Engineer: One leucine on a helix of the target meets both CDR2 and CDR3 of our nanobody. The target is a tRNA synthetase RNA-binding protein from Actinomycetes, possibly a single domain of it.

Its sequence is: MHDVEIREGTIRLGQLLKLASLVEDGVEAAELIRNGLVKVNGDIEERRGRQLAEGDVVEVNGEKVRLVAQT

The starting nanobody is: QLQLVESGGGLVQAGGSMRLSCAASGSISGYLVGWHRQAPGKQRELVAAIWGNFMIYDDSVKGRFTISRDNTKNTVYLQMNSLKVEDTAVYYCARGSGISLDIFDYWGQGTQVTVSS

Backbone model:
């Protein structure tokens, strides 16, 4: 599992997948999301523009990324 | 050409703290900026990266290092606390053109950090 720290605000699902190196590019991100292969907090998410905030967990291909507060 | 200049390195005792600075000759706002390090005989590795309000850290430094940015000074910082001998390396600042952690296009010349026991 990877943690991404956030100071404040939100990040779009597609941007998070790229930042965490879970996809090669935005095309792959959009395909995985549109095909129901990405979960947010255990539920399938089909919008790559889904806003994610502190506490959210994203899962794809058995990999999880969690947004955590900056310490 | 964008230029990145690292500073703040030097000798520090284990358990100590040090702050590195990366001054950019142009805007870094909106870009992924990362700190990498290379110890003698080892591959260069990502230590920390910042994009907007988001930061990611290598597990070996999580909880001890903090990356931050001052857009008004076009400068990125790496605050290093609880330093260990194994943190000894040349530290490089890098900027990417996208948000992928695998692609950095501009690199500084590096600053040496030496942690003594």
């Amino acid at each position: 599992m990877h943690d991404v720290e956030i100071r404040e605000g939100t990040i779009r699902l597609g941007q998070l997948l790229k930042l965490a190196s879970l996809v090669e590019d935005g095309v792959e991100a959009a395909e995985l999301i549109r095909n129901g292969l990405v979960k947010v907090n255990g539920d399938i998410e089909e919008r790559r523009g889904r806003q994610l905030a502190e506490g959210d967990v994203v899962e794809v291909n058995g990999e999880k990324v969690r947004l955590v507060a900056q310490t | 050409q964008l230029q990145l200049v690292e500073s703040g390195g030097g000798l520090v005792q284990a358990g100590g703290s040090m702050r590195l600075s990366c001054a950019a000759s142009g805007s870094i706002s909106g870009y992924l900026v990362g700190w990498h390090r290379q110890a003698p005989g080892k591959q260069r590795e990502l230590v920390a990266a910042i994009w907007g309000n988001f930061m990611i850290y290598d597990d070996s430094v999580k909880g001890r290092f903090t990356i931050s940015r001052d857009n008004t000074k076009n400068t990125v910082y790496l605050q290093m606390n609880s330093l260990k001998v194994e943190d000894t390396a040349v530290y490089y600042c890098a900027r990417g053109s996208g948000i992928s952690l695998d692609i950095f296009d501009y690199w500084g010349q590096g600053t040496q950090v030496t942690v003594s026991s």

What surrounds that leucine?

Analyst: It is Leu19, numbering each chain sequentially, without an antibody scheme. Binder Phe54 packs against it and target Val4, Ile6, Thr10 and Ile11, while binder Ile99 covers it along with Gln15 and Lys18. Binder Trp51 rests on Ile11 and Gln15, and binder Asn53 and Met55 pair backbones with target Arg7 and Glu5. All structures and binding effects here are computed from models, not measured.

Engineer: Each candidate is made from the template, our best design so far, and compared with it. Is binding preserved, improved, or reduced following M55R with I56M?

Analyst: Reduced, by prediction. Binder Met55 packs against target Glu5 and Gln70, while Ile56 only brushes Asp3 and Val4. The candidate has no reliable pose, and neither mutation can be blamed alone.

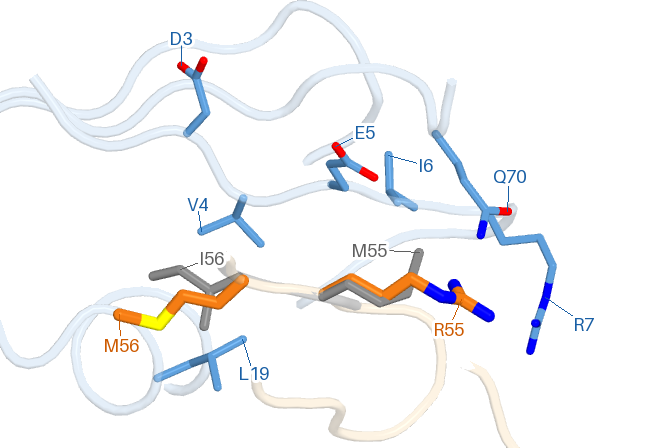
M55R and I56M are overlaid on the template's pose near Val4, Glu5 and Gln70, with old side chains gray, new ones orange and target residues blue. Only one of the repeated predictions is pictured each time, with dashes for its possible hydrogen bonds; the text goes by what most predictions agree on, which may be fewer bonds.

Engineer: Does D102L leave affinity intact?

Analyst: No, predicted affinity drops. Asp102 in CDR3 grazes target Ser21, and the leucine version cannot be placed confidently. This spot may prefer a polar side chain.

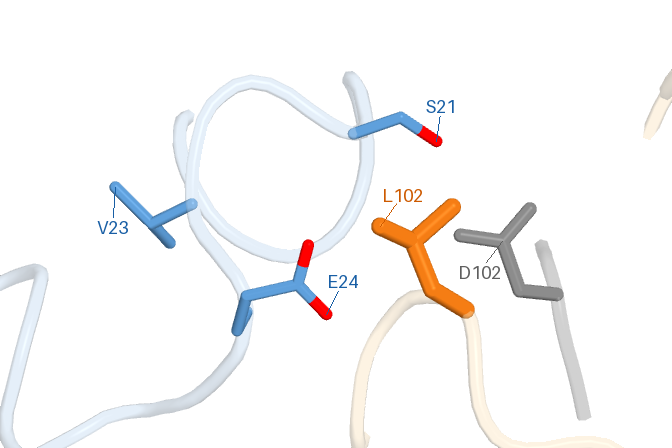
D102L is shown near target Ser21, Val23 and Glu24.

Engineer: Assess whether F54S with L101I damages binding.

Analyst: It does; predicted binding suffers. Serine would leave Phe54's largely hydrophobic patch poorly covered, whereas binder Leu101 only skims target Leu19 and Ser21. That suggests a cause, but the mutations come together and the new pose is uncertain.

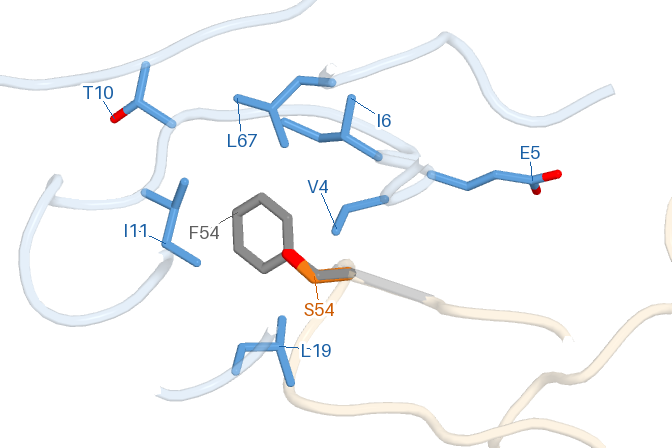
F54S is overlaid on the template's pose among target Val4, Ile6, Ile11 and Leu19.

Engineer: How does M55N change affinity?

Analyst: It probably lowers it, the predictions say. No dependable pose emerges. Asparagine is shorter and more polar than methionine, so it may not reproduce the packing along target Glu5 and Gln70.

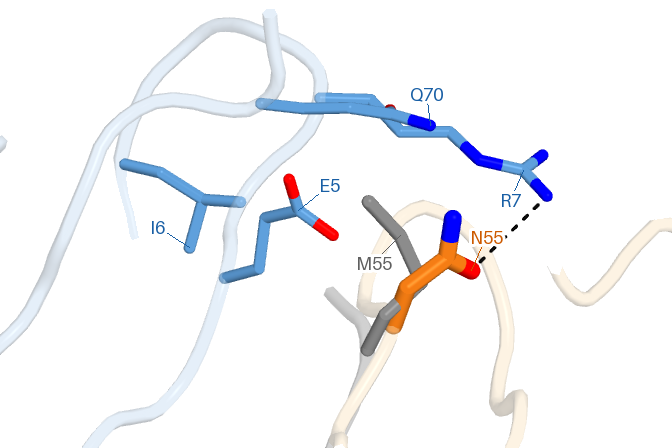
M55N is shown beside target Glu5 and Gln70.

Engineer: Is binding preserved, improved, or reduced following L101G?

Analyst: Reduced in the model, with no settled pose. Glycine gives up the side chain lying near target Leu19 and Ser21, and its flexibility may also loosen CDR3.

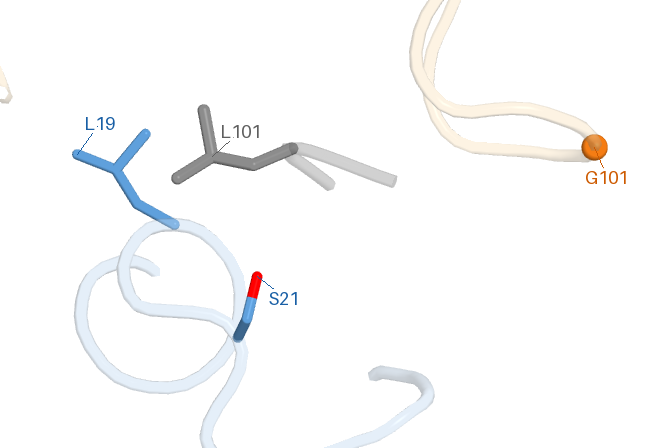
L101G is overlaid on the template's pose beside target Leu19 and Ser21.

Engineer: Does M55Y with Y57K leave affinity intact?

Analyst: No, computed affinity drops. Binder Met55 and Tyr57 both lie against target Glu5. Lysine could in principle pair with that glutamate, but no trustworthy pose supports this, and the two effects cannot be separated.

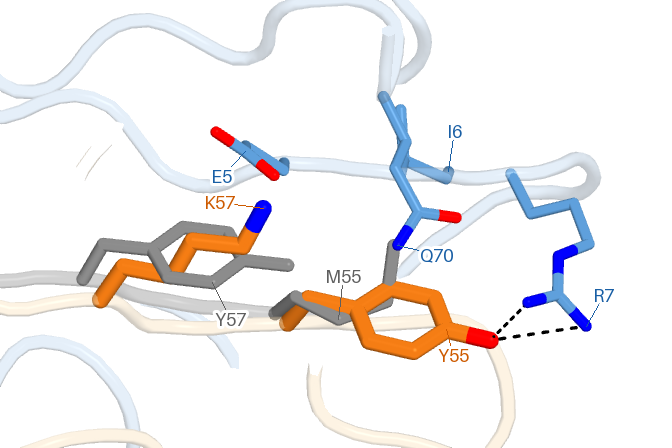
M55Y and Y57K are shown near target Glu5, Arg7 and Gln70.

Engineer: Assess whether G52E with F54V damages binding.

Analyst: It doesn't; predicted binding improves, and this becomes the template. Val54 keeps target Ile6, Ile11 and Leu19 while releasing Val4 and Thr10. Glu52 grazes target Arg7, where glycine had no steady contact.

Between them, binder Asn53 gains packing on Ile6 and hydrogen bonds to the backbones of Arg7 and Thr10, but loses another bond to Arg7 and its packing on Glu8. Binder Lys62 loses its salt bridge to target Asp3. Perhaps CDR2 seats more snugly, though neither mutation earns sole credit.

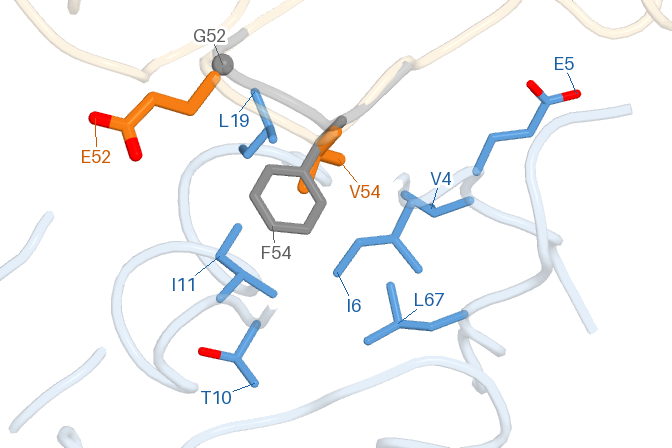
F54V and G52E are shown with target Ile6, Thr10, Ile11 and Leu19.

Engineer: How does L101I alone change affinity?

Analyst: It probably raises it, by prediction, so Ile101 joins the template. Leucine only packed against target Leu19. Isoleucine also reaches Ala20 and pairs backbones with Leu19, while binder Asp102 gains a hydrogen bond to target Ser21. Branching near the backbone may favor an extended shape suited to that pairing. This casts suspicion on F54S in the earlier pair, although the template differed.

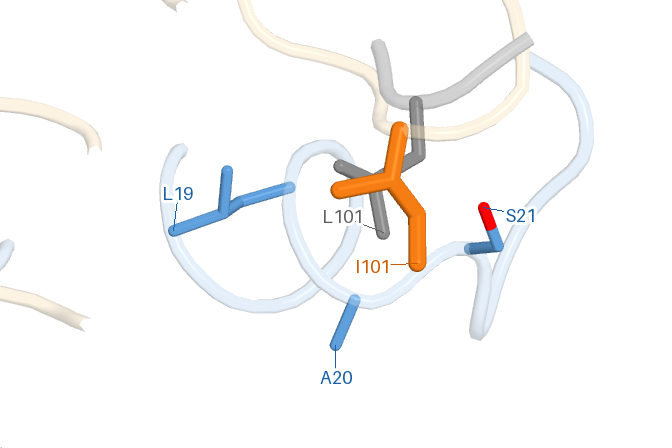
L101I is shown beside target Leu19, Ala20 and Ser21.

Engineer: Is binding preserved, improved, or reduced following V54K?

Analyst: Greatly reduced, in the prediction, with no credible pose. Valine sits against target Ile6, Ile11 and Leu19, where burying a charge is likely to be costly.

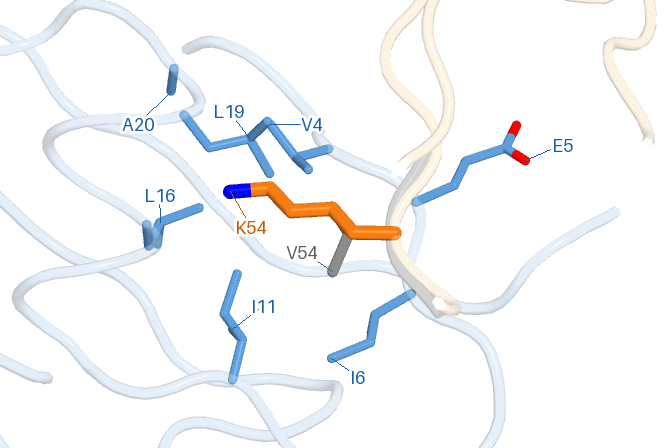
V54K is overlaid on the template's pose among target Ile6, Ile11 and Leu19.

Engineer: Does Y57N with I101S leave affinity intact?

Analyst: No, predicted affinity drops sharply. Binder Tyr57 covers target Glu5, and Ile101 covers Leu19 and Ala20. Smaller polar residues could weaken both patches, but the new contacts are uncertain, as is each mutation's share.

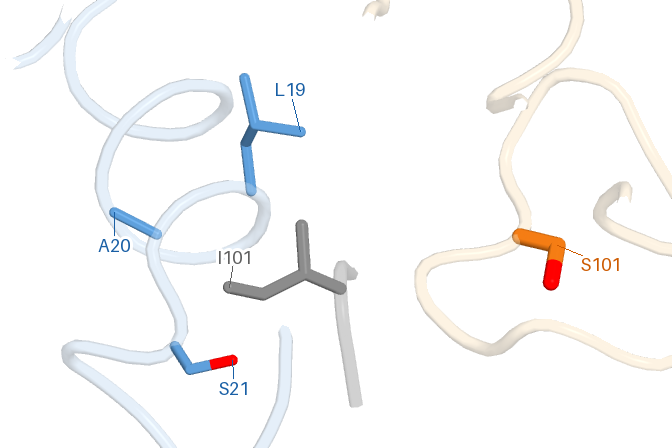
I101S is overlaid on the template's pose near target Leu19, Ala20 and Ser21.

Engineer: Assess whether D102L damages binding on this template.

Analyst: It does; modelled binding suffers badly, and the pose is unresolved. Asp102 now hydrogen-bonds to target Ser21, which a leucine side chain cannot do. That may be why the penalty is larger than before.

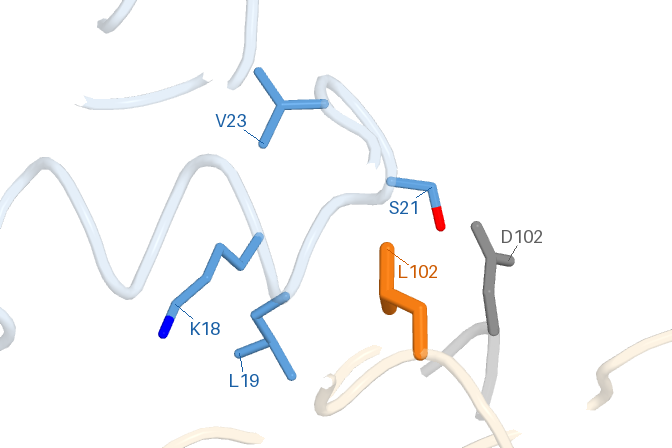
D102L is shown near target Lys18, Leu19 and Ser21.

Engineer: How does E52L change affinity?

Analyst: It is expected to lower it. Glu52 hardly contacts target Arg7, while Leu52 bonds to it through its backbone, so the contacts don't explain the decline. Losing a negative charge near arginine is one possibility.

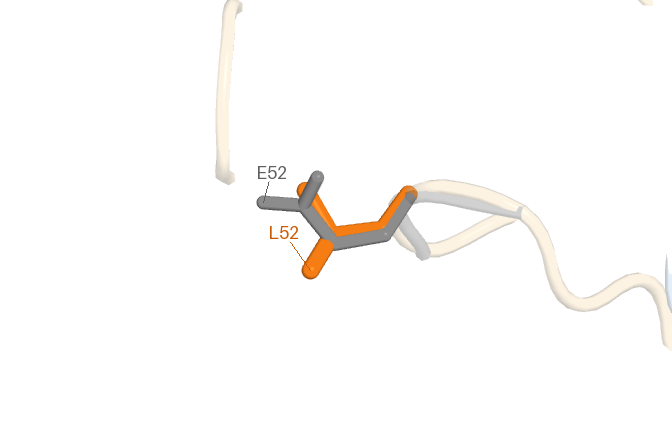
E52L is shown with no target residue close enough to draw.

Engineer: Is binding preserved, improved, or reduced following N53Y with I101Y?

Analyst: Predicted binding is greatly reduced. Binder Asn53 bonds to the target backbone at Arg7, Glu8 and Thr10, and Ile101 does so at Leu19. Bulky rings may not fit such close quarters, but there is no firm pose and either mutation could be responsible.

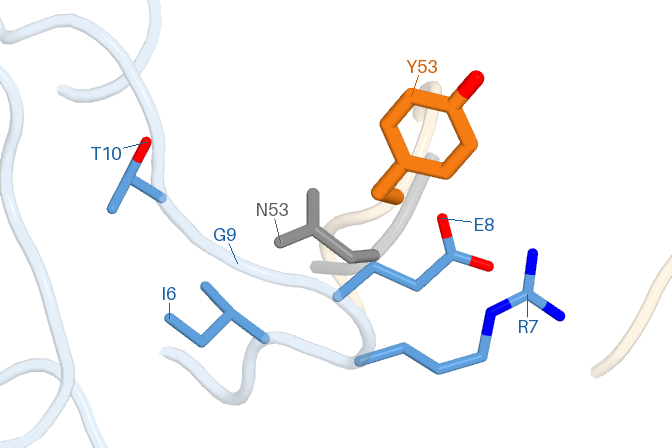
N53Y is shown beside target Ile6, Arg7, Glu8 and Thr10.

Engineer: Does D102N leave affinity intact?

Analyst: Yes, computed affinity is about the same, and the template keeps Asp102. Asparagine retains the hydrogen bond to target Ser21, and binder Ile99 picks up packing on Leu19. Hydrogen bonding seems to matter more than charge here.

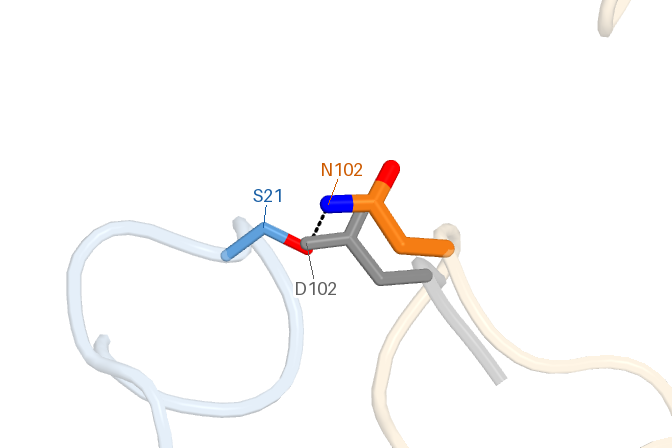
D102N is shown beside target Ser21.

Engineer: Assess whether I101L with D102S damages binding.

Analyst: It does; predicted binding suffers. Leu101 still touches target Leu19 but loses the backbone bond and the Ala20 contact. Ser102, perhaps too short, has no steady hold on Ser21. Binder Lys62 also loses a bond to the backbone of target Asp3. Both mutations may contribute.

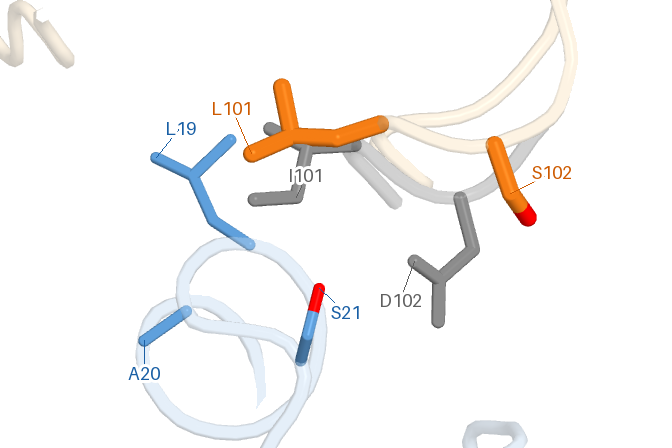
I101L and D102S are shown near target Leu19, Ala20 and Ser21.

Engineer: How does W51Y change affinity?

Analyst: It probably lowers it, according to the model. Tryptophan spans target Ile11, Gln15 and Leu19, whereas tyrosine reaches only Leu19. The smaller ring apparently covers too little of this surface.

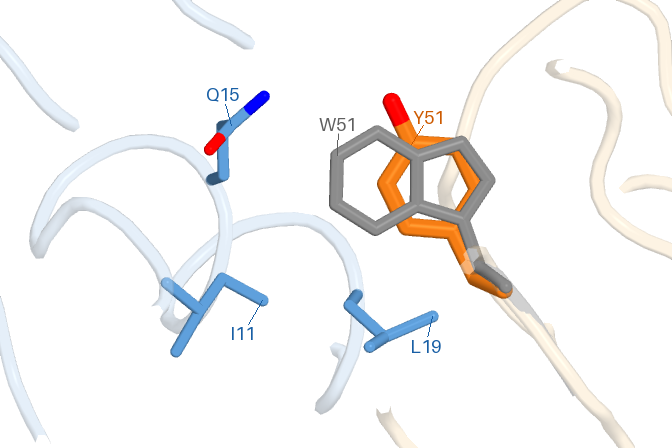
W51Y is shown against target Ile11, Gln15 and Leu19.

Engineer: Is binding preserved, improved, or reduced following I103N?

Analyst: Improved, by prediction, and Asn103 enters the template. Neither residue makes steady contact with the target, though binder Ile99 gains packing on Leu19. D102N brought that same contact without a benefit, so the contacts don't fully explain this result.

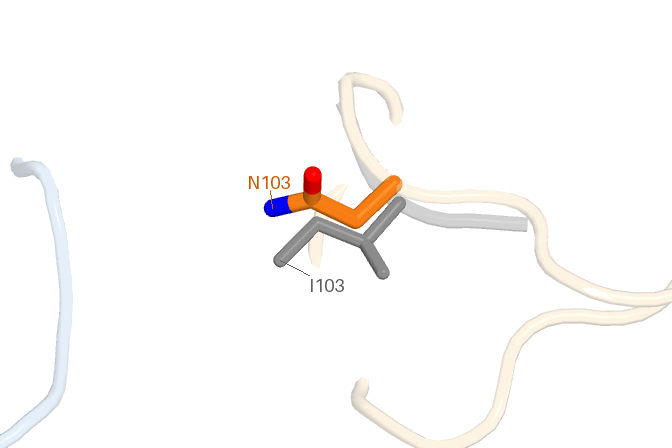
I103N is shown with no target residue close enough to draw.

Engineer: Which candidate is best overall?

Analyst: The one carrying G52E, F54V, L101I and I103N. It is predicted to bind far better than the start, with a confidently modelled interface.

Its sequence is: QLQLVESGGGLVQAGGSMRLSCAASGSISGYLVGWHRQAPGKQRELVAAIWENVMIYDDSVKGRFTISRDNTKNTVYLQMNSLKVEDTAVYYCARGSGISIDNFDYWGQGTQVTVSS

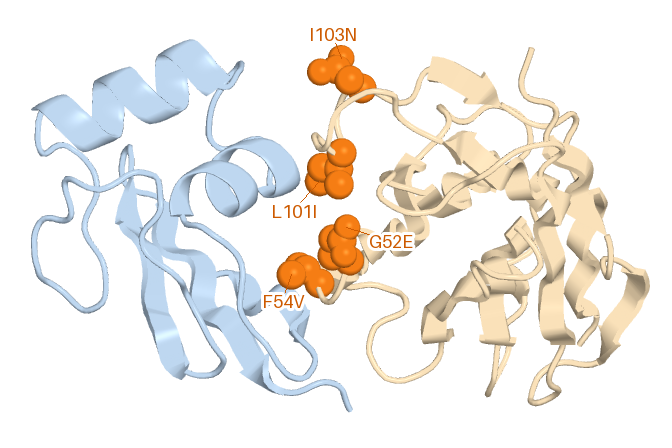
The whole final complex shows the target in pale blue and the binder in pale orange, with side chains that differ from the start as orange spheres.

Engineer: What does this target want from a binder?

Analyst: The predictions favor backbone pairing supported by hydrophobic packing in two places. In CDR2, that means broad Trp51 and compact, nonpolar Val54 against target Ile11 and Leu19, Asn53 bonding to the loop from Arg7 to Thr10, and Met55 and Tyr57 lying along Glu5. Glutamate is preferred to leucine at binder position 52.

In CDR3, they favor Ile99 on the target helix, Ser100 bonding to Lys18 and Ser21, branched Ile101 pairing with Leu19, and aspartate or asparagine at 102 to reach Ser21. Asparagine beats isoleucine at 103, for unclear reasons.

They disfavor lysine in the hydrophobic patch at binder position 54, a smaller ring at 51, asparagine at 55, glycine at 101 and a nonpolar leucine at 102.